Side-chain substitutions in a nanobody directed at a cyanobacterial putative restriction endonuclease domain

Target sequence: MIQAQAEPKLYSFDEFISWYPENSQVRYELHDGVIIEMPKPKGKHSNLTGALIEQLLIIIRQMGKGGIWTIPRESIVKPKRQQSGYEPDIIVLNQEVLGAEPRWESESIIQNPDSVKLIVEVVSTNWRDDYYNKLQVRPVAN

Starting nanobody sequence: QVQLVESGGGLVQVGGSLRLSCVVSGSLFRYEAVGWYRQAPGKRREMVADIFSTGRTDYAGSVKGRFTISRDNAKKTSYLQMNNVKPEDTGVYYCRLKGRKVYWGQGTQVTVSS

Folding the sequences together gives this model.
């Protein structure tokens, strides 16, 4: 195709959440208003992510934070920029402050930096795409 | 618990107007999209109109220009104004609230008579 398509519809974060299919088998992120389909991770990436989670849980327990700091399976991070939303590979949350997250219980949405102890992105062999996604997934600290 | 209560359905003559309301409770409402779907006997439920938290609207082609969806976040209510109704608009109209999860109302019957 030689000519560019019409510009895509830009989505706000809340439009993206409402658009996101329930029980989707495909993961999506929002990058500056553009909805991006995330590739399925390969087994090597999944194994590395799992091994990292195990080590993080051991460290969390050694720090006396077992049962307080948690690694949930699913979350969407809403940074201060209103047209972006990310699903990190690993996120460590402080359960003590999740009650202040207005959309955590019903929607698994994290928007307050105080809730987040750590975000880890697992780099794959497709480093260029992962590198750009990693740069855009960082939560904005207040 | 999230509850959606539709009202305003009933009998309307062809070419007439009807206004449906959906009152939402148990949700923040202001972040979610709210919409109206309809189902005629023997057919699948189809989208009629959606309005996002931002006020952006989408309409099914068959109702565009005749129906208008709106929302009042303070009252946690959505309205569907149905003008110039046609026999094919007959069906049960369901309110739908969509954030990460989807919730449905019980529906309200709209019957268009000639």
């Amino acid at each position: 195709m030689i000519q560019a398509q019409a510009e895509p519809k830009l989505y706000s974060f809340d439009e993206f959440i409402s658009w996101y299919p329930e029980n989707s088998q495909v993961r999506y992120e929002l990058h500056d208003g553009v909805i991006i389909e995330m590739p399925k991770p390969k087994g090597k990436h999944s194994n590395l992510t799992g091994a990292l989670i195990e080590q993080l849980l051991i460290i969390i327990r050694q720090m006396g934070k077992g049962g307080i700091w948690t690694i949930p399976r699913e979350s969407i991070v809403k940074p201060k920029r209103q047209q972006s939303g990310y699903e990190p590979d690993i996120i460590v949350l402080n359960q003590e402050v999740l009650g202040a997250e207005p959309r955590w219980e019903s929607e698994s949405i994290i928007q307050n930096p105080d809730s987040v102890k750590l975000i880890v992105e697992v780099v794959s062999t497709n480093w260029r795409d992962d590198y750009y996604n990693k740069l855009q997934v960082r939560p904005v600290a207040n | 618990q999230v509850q959606l209560v539709e009202s305003g359905g009933g009998l309307v003559q062809v070419g007439g107007s009807l206004r449906l309301s959906c009152v939402v409770s148990g949700s923040l409402f202001r972040y979610e999209a709210v919409g109206w779907y309809r189902q005629a006997p023997g057919k699948r439920r189809e989208m009629v109109a959606d309005i996002f938290s931002t006020g952006r609207t989408d309409y099914a082609g068959s109702v565009k220009g005749r129906f208008t969806i709106s929302r009042d976040n303070a009252k946690k209510t959505s309205y569907l104004q149905m003008n110039n109704v046609k026999p094919e608009d007959t069906g049960v109209y369901y309110c739908r609230l969509k954030g990460r999860k989807v919730y449905w109302g019980q529906g309200t019957q709209v019957t268009v008579s000639s």

The target was a putative restriction endonuclease domain-containing protein from Cyanobacteriota. The starting nanobody lay against a target helix bearing Asp14, Glu15, Ile17 and Ser18, and reached the loop residues Lys9, Leu10, Tyr20, Ile76, Arg103 and Glu107. Numbering is sequential along each chain and follows no antibody scheme. All structures and binding effects described here were computed, and none was measured. Each step modified the best design so far, termed the parent sequence, and was compared with it.

The first step changed Arg56 to Ile in the binder's CDR2. The arginine had formed a salt bridge with target Glu15, hydrogen bonded to the Leu10 backbone and packed against Lys9 despite their shared charge. The predicted grip on the target loosened greatly. No reliable pose emerged, probably because isoleucine could supply neither polar interaction.

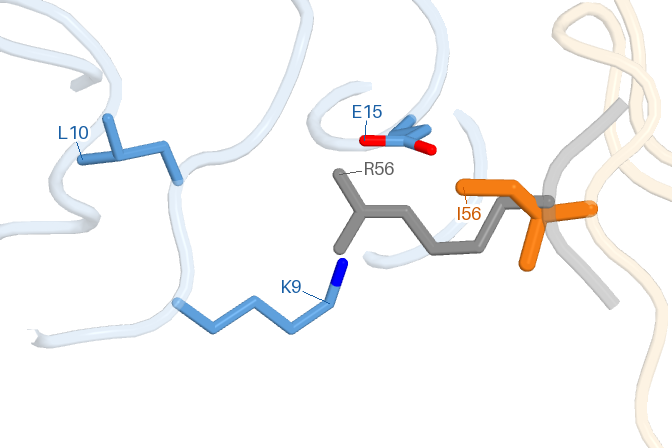
Arg56 to Ile near target Lys9, Leu10 and Glu15, with the old side chain in gray, the new one in orange and target residues in blue. These views use one predicted model apiece and draw its polar contacts as dashes; the text follows the consensus of the predictions, so the two can differ.

Step two changed Lys98 to Phe in CDR3. The lysine had hydrogen bonded to the backbone of target Ile17, Ser18 and Tyr20, while its own backbone bonded to Ser18. Against the parent sequence, the variant likely lost on binding by a wide margin. Its placement was uncertain. An amino group suits the exposed carbonyl oxygens at the end of a helix, and a phenyl ring presumably left them unpartnered.

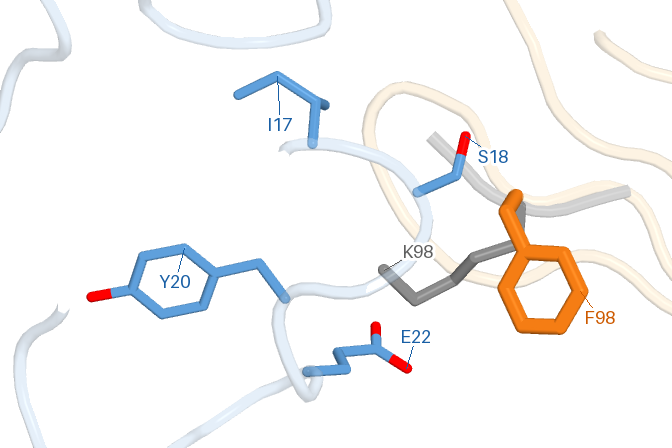
Lys98 to Phe, overlaid on the parent pose, with target Ile17, Ser18, Tyr20 and Glu22.

Step three combined Thr54 to Gln in CDR2 with Gly99 to Ile in CDR3. The threonine had packed against and hydrogen bonded to target Glu15, whereas the glycine only grazed Ile17, Ser18 and Glu107. The modelled interface was plausibly much less stable, with no dependable pose. Either larger side chain might have crowded the target, and their effects could not be separated.

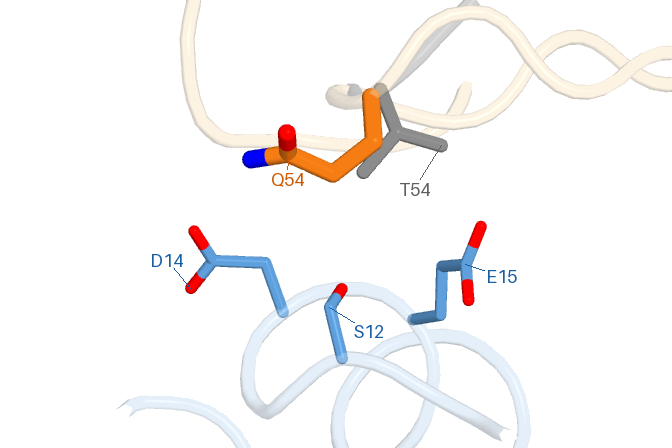
Thr54 to Gln, overlaid on the parent pose, with target Ser12, Asp14 and Glu15.

Step four changed binder Lys98, with its hydrogen bonds to the target backbone, to Leu. In the calculation, this appeared to compromise binding. The complex was poorly defined, suggesting that an aliphatic chain could not stand in for the amino group.

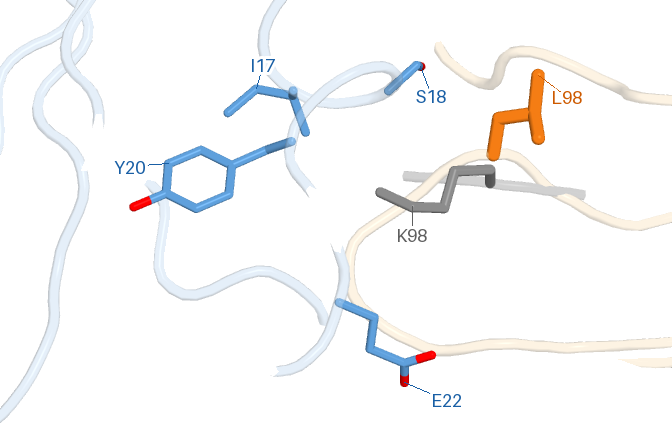
Lys98 to Leu, overlaid on the parent pose, with target Ile17, Ser18, Tyr20 and Glu22.

Step five paired Arg56 to Phe with Arg100 to Gln. Binder Arg56 had bridged to target Glu15, and Arg100 in CDR3 had packed against Ile17, Ile76 and Glu107 and bonded to the Glu107 backbone. With both substitutions, the binder was expected to bind far worse. No arrangement was credible. Loss of the salt bridge may have sufficed, given step one, so the glutamine's effect remained unknown.

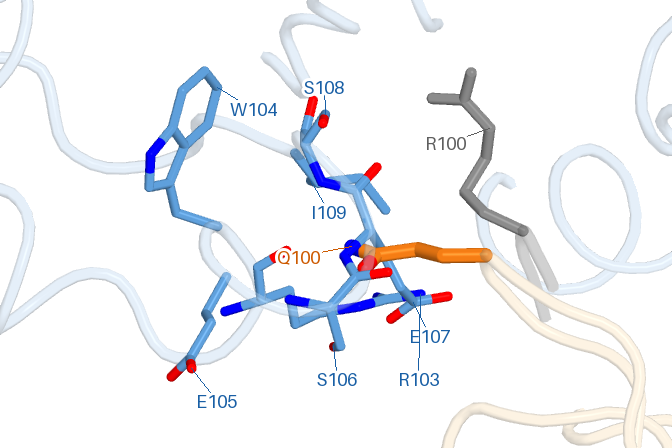
Arg100 to Gln, overlaid on the parent pose, with the target stretch from Arg103 to Ile109.

Step six changed binder Thr54, a hydrogen-bond partner of target Glu15, to Arg. The computed grip loosened sharply, and the binder found no settled position. Although arginine complements glutamate in charge, it was probably too long to replace a short hydroxyl-bearing side chain at such close range.

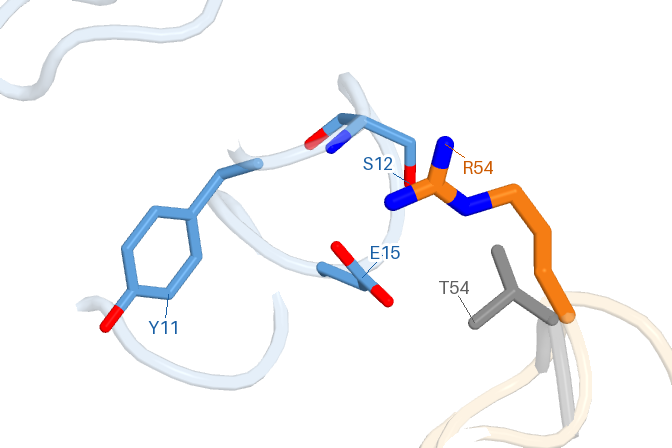
Thr54 to Arg, overlaid on the parent pose, with target Tyr11, Ser12 and Glu15.

Step seven changed Arg30 to Lys at a CDR1 position with no steady target contact. Against the parent sequence, this likely won on predicted binding. The lysine made no lasting contact either, so the contacts did not explain the gain. Lys30 was carried forward.

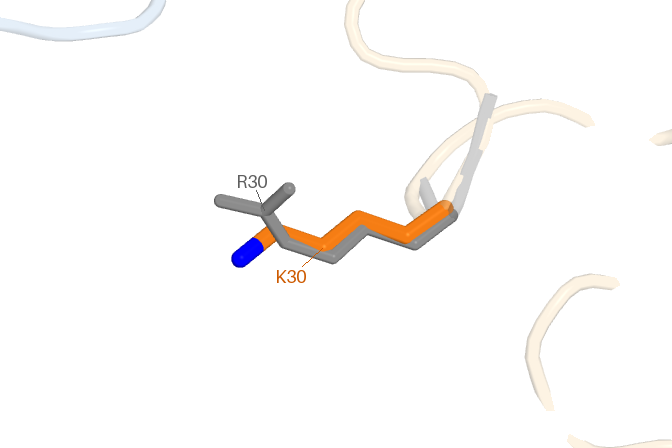
Arg30 to Lys, with no target residue close enough to be drawn.

Step eight changed Ser53 to His in CDR2, where the serine had only brushed target Asp14. The modelled interface was plausibly less stable. Yet the histidine packed against Asp14 and Glu15, binder Arg56 recovered a bond to the Leu10 backbone that the current parent lacked, and binder Glu32 no longer lay close to the like-charged Glu107. These favorable-looking changes did not account for the result, though the ring may have been too bulky beside the helix.

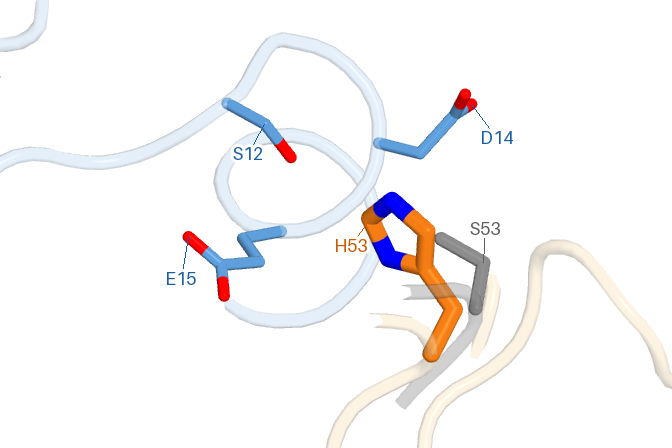
Ser53 to His with target Ser12, Asp14 and Glu15.

Step nine changed binder Lys98, then bonded to the backbone of target Ser18 and Tyr20, to Arg. By prediction, this appeared to compromise binding severely. No trustworthy pose was obtained even though the charge was preserved, which suggested that the site also required lysine's compact tip.

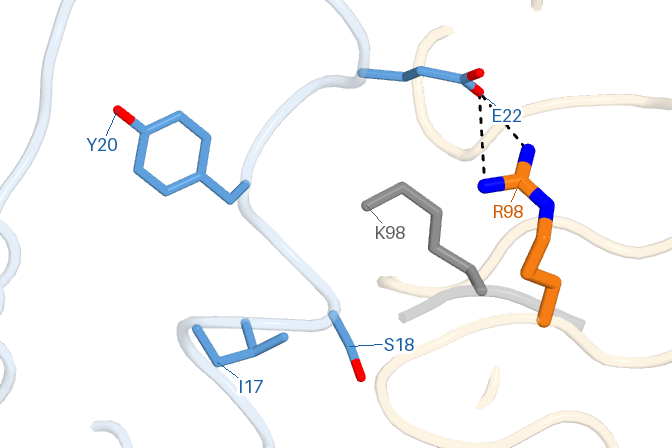
Lys98 to Arg with target Ile17, Ser18, Tyr20 and Glu22.

Step ten changed binder Arg100, which lay against target Ile17, Ile76 and Glu107, to Met. Given this substitution, the binder was predicted to bind much worse. Its position was unresolved. Methionine kept a long, flexible chain but lacked the broad, charged end that may have suited this partly hydrophobic, partly acidic patch.

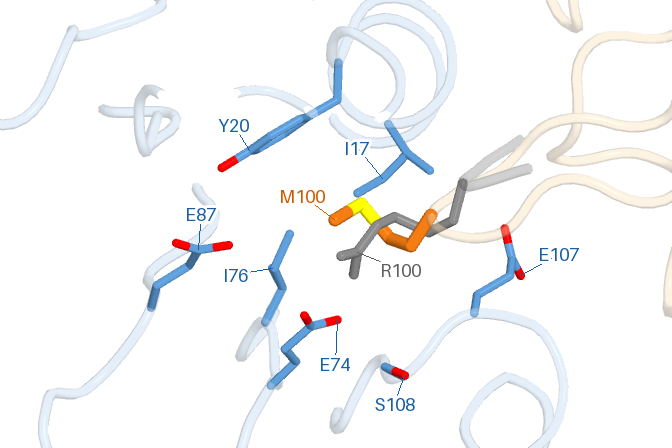
Arg100 to Met with target residues including Ile17, Ile76 and Glu107.

Step eleven changed binder Thr54, still bonded to target Glu15, to Ile. The predicted grip loosened markedly, leaving no convincing pose. Isoleucine shares threonine's branching but is larger and has no hydroxyl, again pointing to a need for a small hydrogen-bond donor.

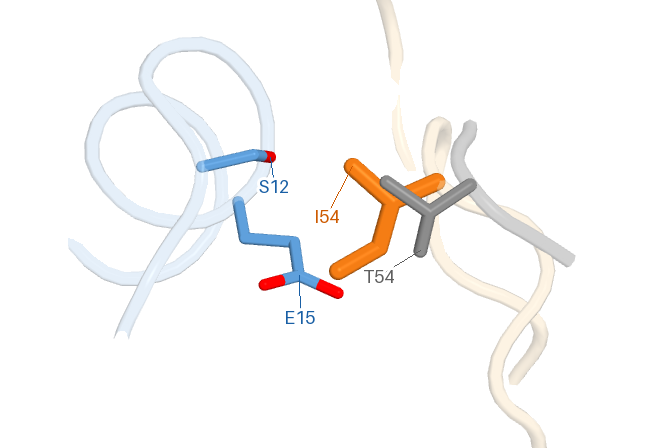
Thr54 to Ile, overlaid on the parent pose, with target Ser12 and Glu15.

Step twelve combined Glu32 to Asn with Val34 to Ala in CDR1. The glutamate had sat near target Glu107, and the valine had no persistent target contact. Against the parent sequence, the pair likely won on computed binding. Asn32 lightly touched Ser18, Arg103 and Glu107, while Ala34 had no steady contact. Elsewhere, binder Leu28 now packed against Ser106 and Glu107, and binder Val102 against Glu22. Relief of charge repulsion was a plausible cause, but neither substitution was tested alone. Both were carried forward.

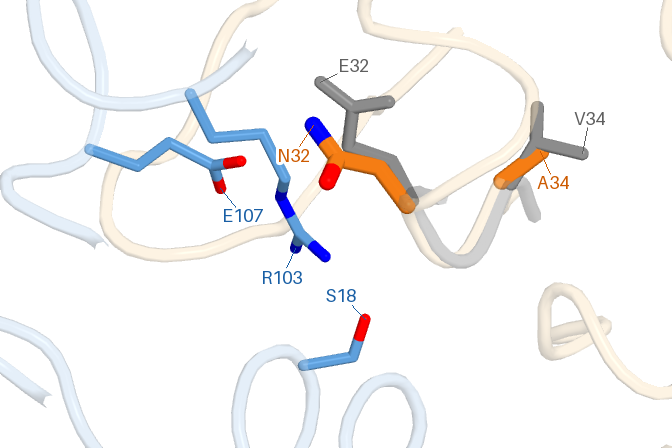
Glu32 to Asn and Val34 to Ala with target Ser18, Arg103 and Glu107.

Step thirteen changed Tyr31 to Gln in CDR1, where the ring had rested against target Arg103. The modelled interface was plausibly far less stable, and no consistent pose was found. Aromatic rings pair well with arginine side chains, and glutamine probably offered too little surface to do the same.

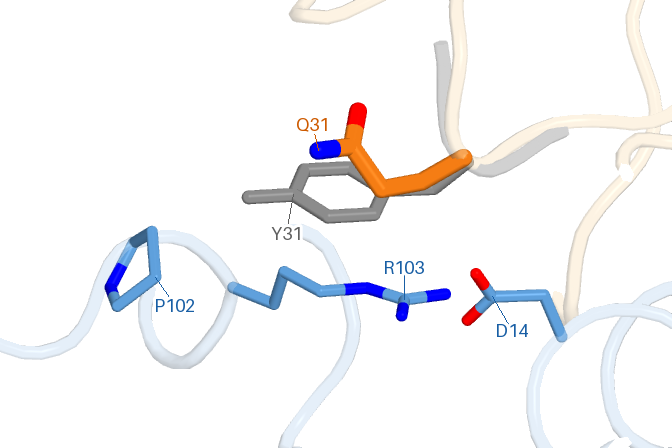
Tyr31 to Gln, overlaid on the parent pose, with target Asp14, Pro102 and Arg103.

Step fourteen changed binder Lys98, the partner of target Ser18 and Tyr20, to Thr. In the model, this appeared to compromise binding heavily. The pose was indeterminate. Threonine can donate a hydrogen bond, but it is uncharged and was presumably too short to reach the same backbone oxygens.

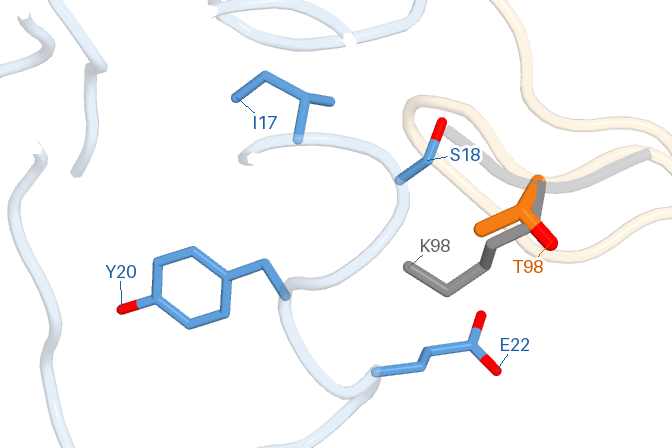
Lys98 to Thr, overlaid on the parent pose, with target Ile17, Ser18, Tyr20 and Glu22.

Step fifteen changed Phe52 to Arg in CDR2, replacing a ring that packed against target Glu15 and Ser18. With arginine there, the binder was expected to bind far worse, and it could not be placed reliably. A flat face against the helix apparently mattered more than another positive charge near Glu15.

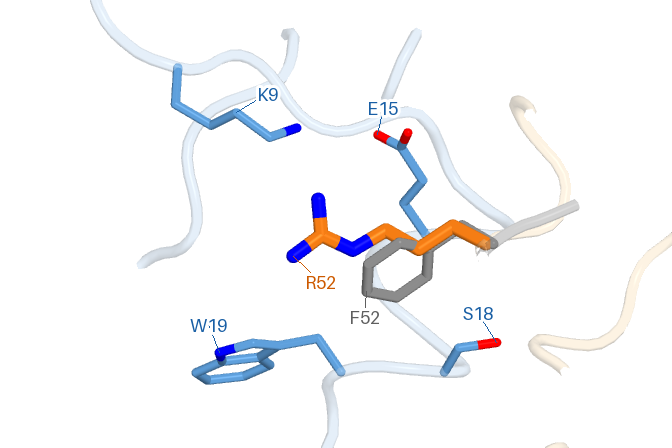
Phe52 to Arg, overlaid on the parent pose, with target Lys9, Glu15, Ser18 and Trp19.

Step sixteen changed Asp58 to Asn at a CDR2 position without steady target contact. The predicted grip tightened. Asn58 did not engage the target either, but binder Arg56 regained its hydrogen bond to the Leu10 backbone. Removing a nearby negative charge may have freed the arginine, although step eight showed that this bond did not guarantee a gain. Asn58 was carried forward.

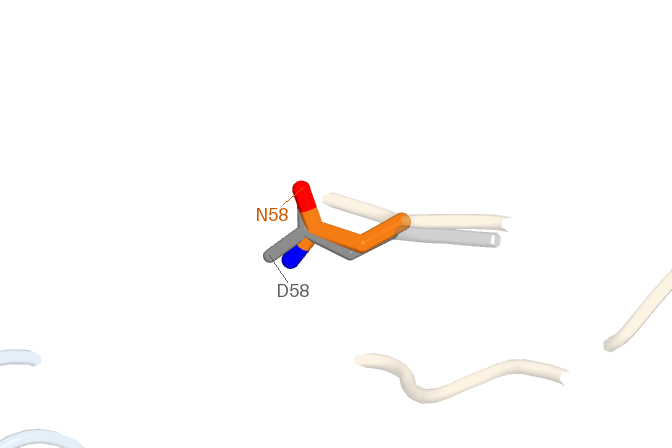
Asp58 to Asn, with no target residue close enough to be drawn.

Step seventeen changed binder Ser53, at the edge of target Asp14, to Leu. Against the parent sequence, the variant likely lost heavily on binding. It had no well-supported pose. As with histidine, bulk may have been the difficulty, here compounded by a nonpolar group beside a carboxylate.

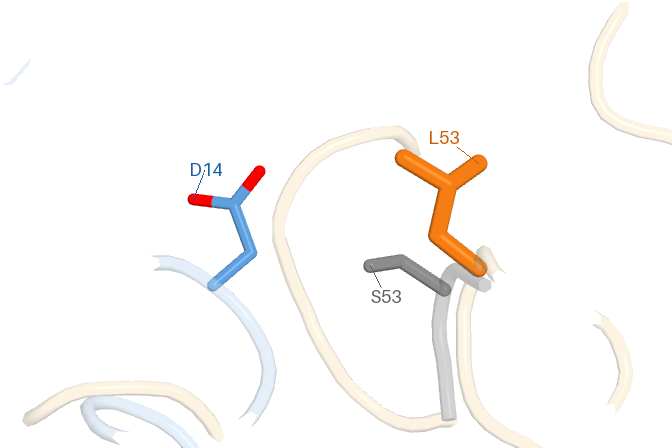
Ser53 to Leu with target Asp14.

Step eighteen paired Phe52 to Tyr with Arg100 to Phe. Binder Phe52 had packed against target Glu15 and Ser18, and Arg100 against Ile17, Ile76 and Glu107. The modelled interface was plausibly less stable. Tyr52 kept the same partners, while Phe100 kept its own, including the backbone bond to Glu107, and added Tyr20 and Ile109. Binder Tyr31 gained contact with Asp14, but Leu28 lost its packing against Glu107 and Val102 its backbone bond to Glu22. Those losses, or the missing positive charge, may have outweighed the extra packing, and neither substitution could be blamed individually.

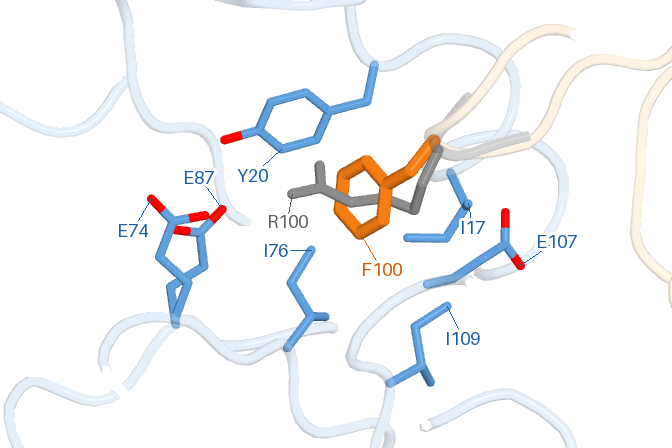
Arg100 to Phe with target residues including Ile17, Tyr20, Ile76, Glu107 and Ile109.

The best design was therefore that of step sixteen, carrying Arg30 to Lys, Glu32 to Asn, Val34 to Ala and Asp58 to Asn. Its interface was modelled with confidence, and its predicted binding was far better than that of the starting nanobody.

Final nanobody sequence: QVQLVESGGGLVQVGGSLRLSCVVSGSLFKYNAAGWYRQAPGKRREMVADIFSTGRTNYAGSVKGRFTISRDNAKKTSYLQMNNVKPEDTGVYYCRLKGRKVYWGQGTQVTVSS

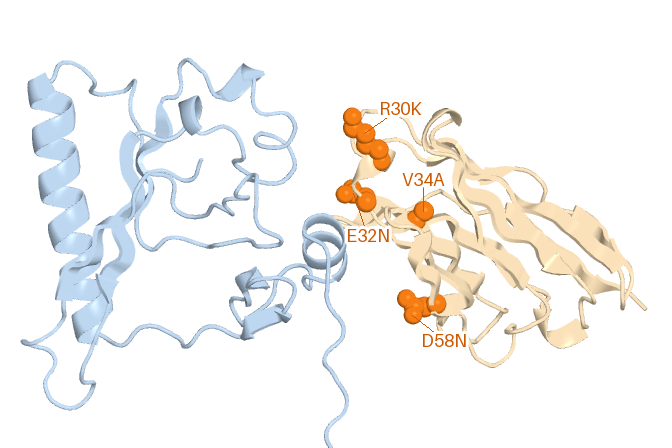
The whole final complex, with the target in pale blue, the binder in pale orange and side chains differing from the start as orange spheres.

Overall, the predictions favored preserving the binder residues that gripped the target helix and its flanking loops. These were a lysine at 98 for the backbone of Ser18 and Tyr20, and around Glu15 an arginine at 56, a small hydroxyl-bearing residue at 54 and an aromatic ring at 52. They also favored tyrosine at 31 against Arg103 and arginine at 100 across Ile17, Ile76 and Glu107, supported in the final model by the Ala33 backbone bond to Ser18 and by Leu28 and Val102 at the margins. They disfavored bulk at 53 and 54 and nonpolar replacements for the polar anchors, and even arginine could not replace Lys98. The predicted gains came from modest changes outside the core contacts, two of which removed acidic side chains from a binder facing a largely acidic site.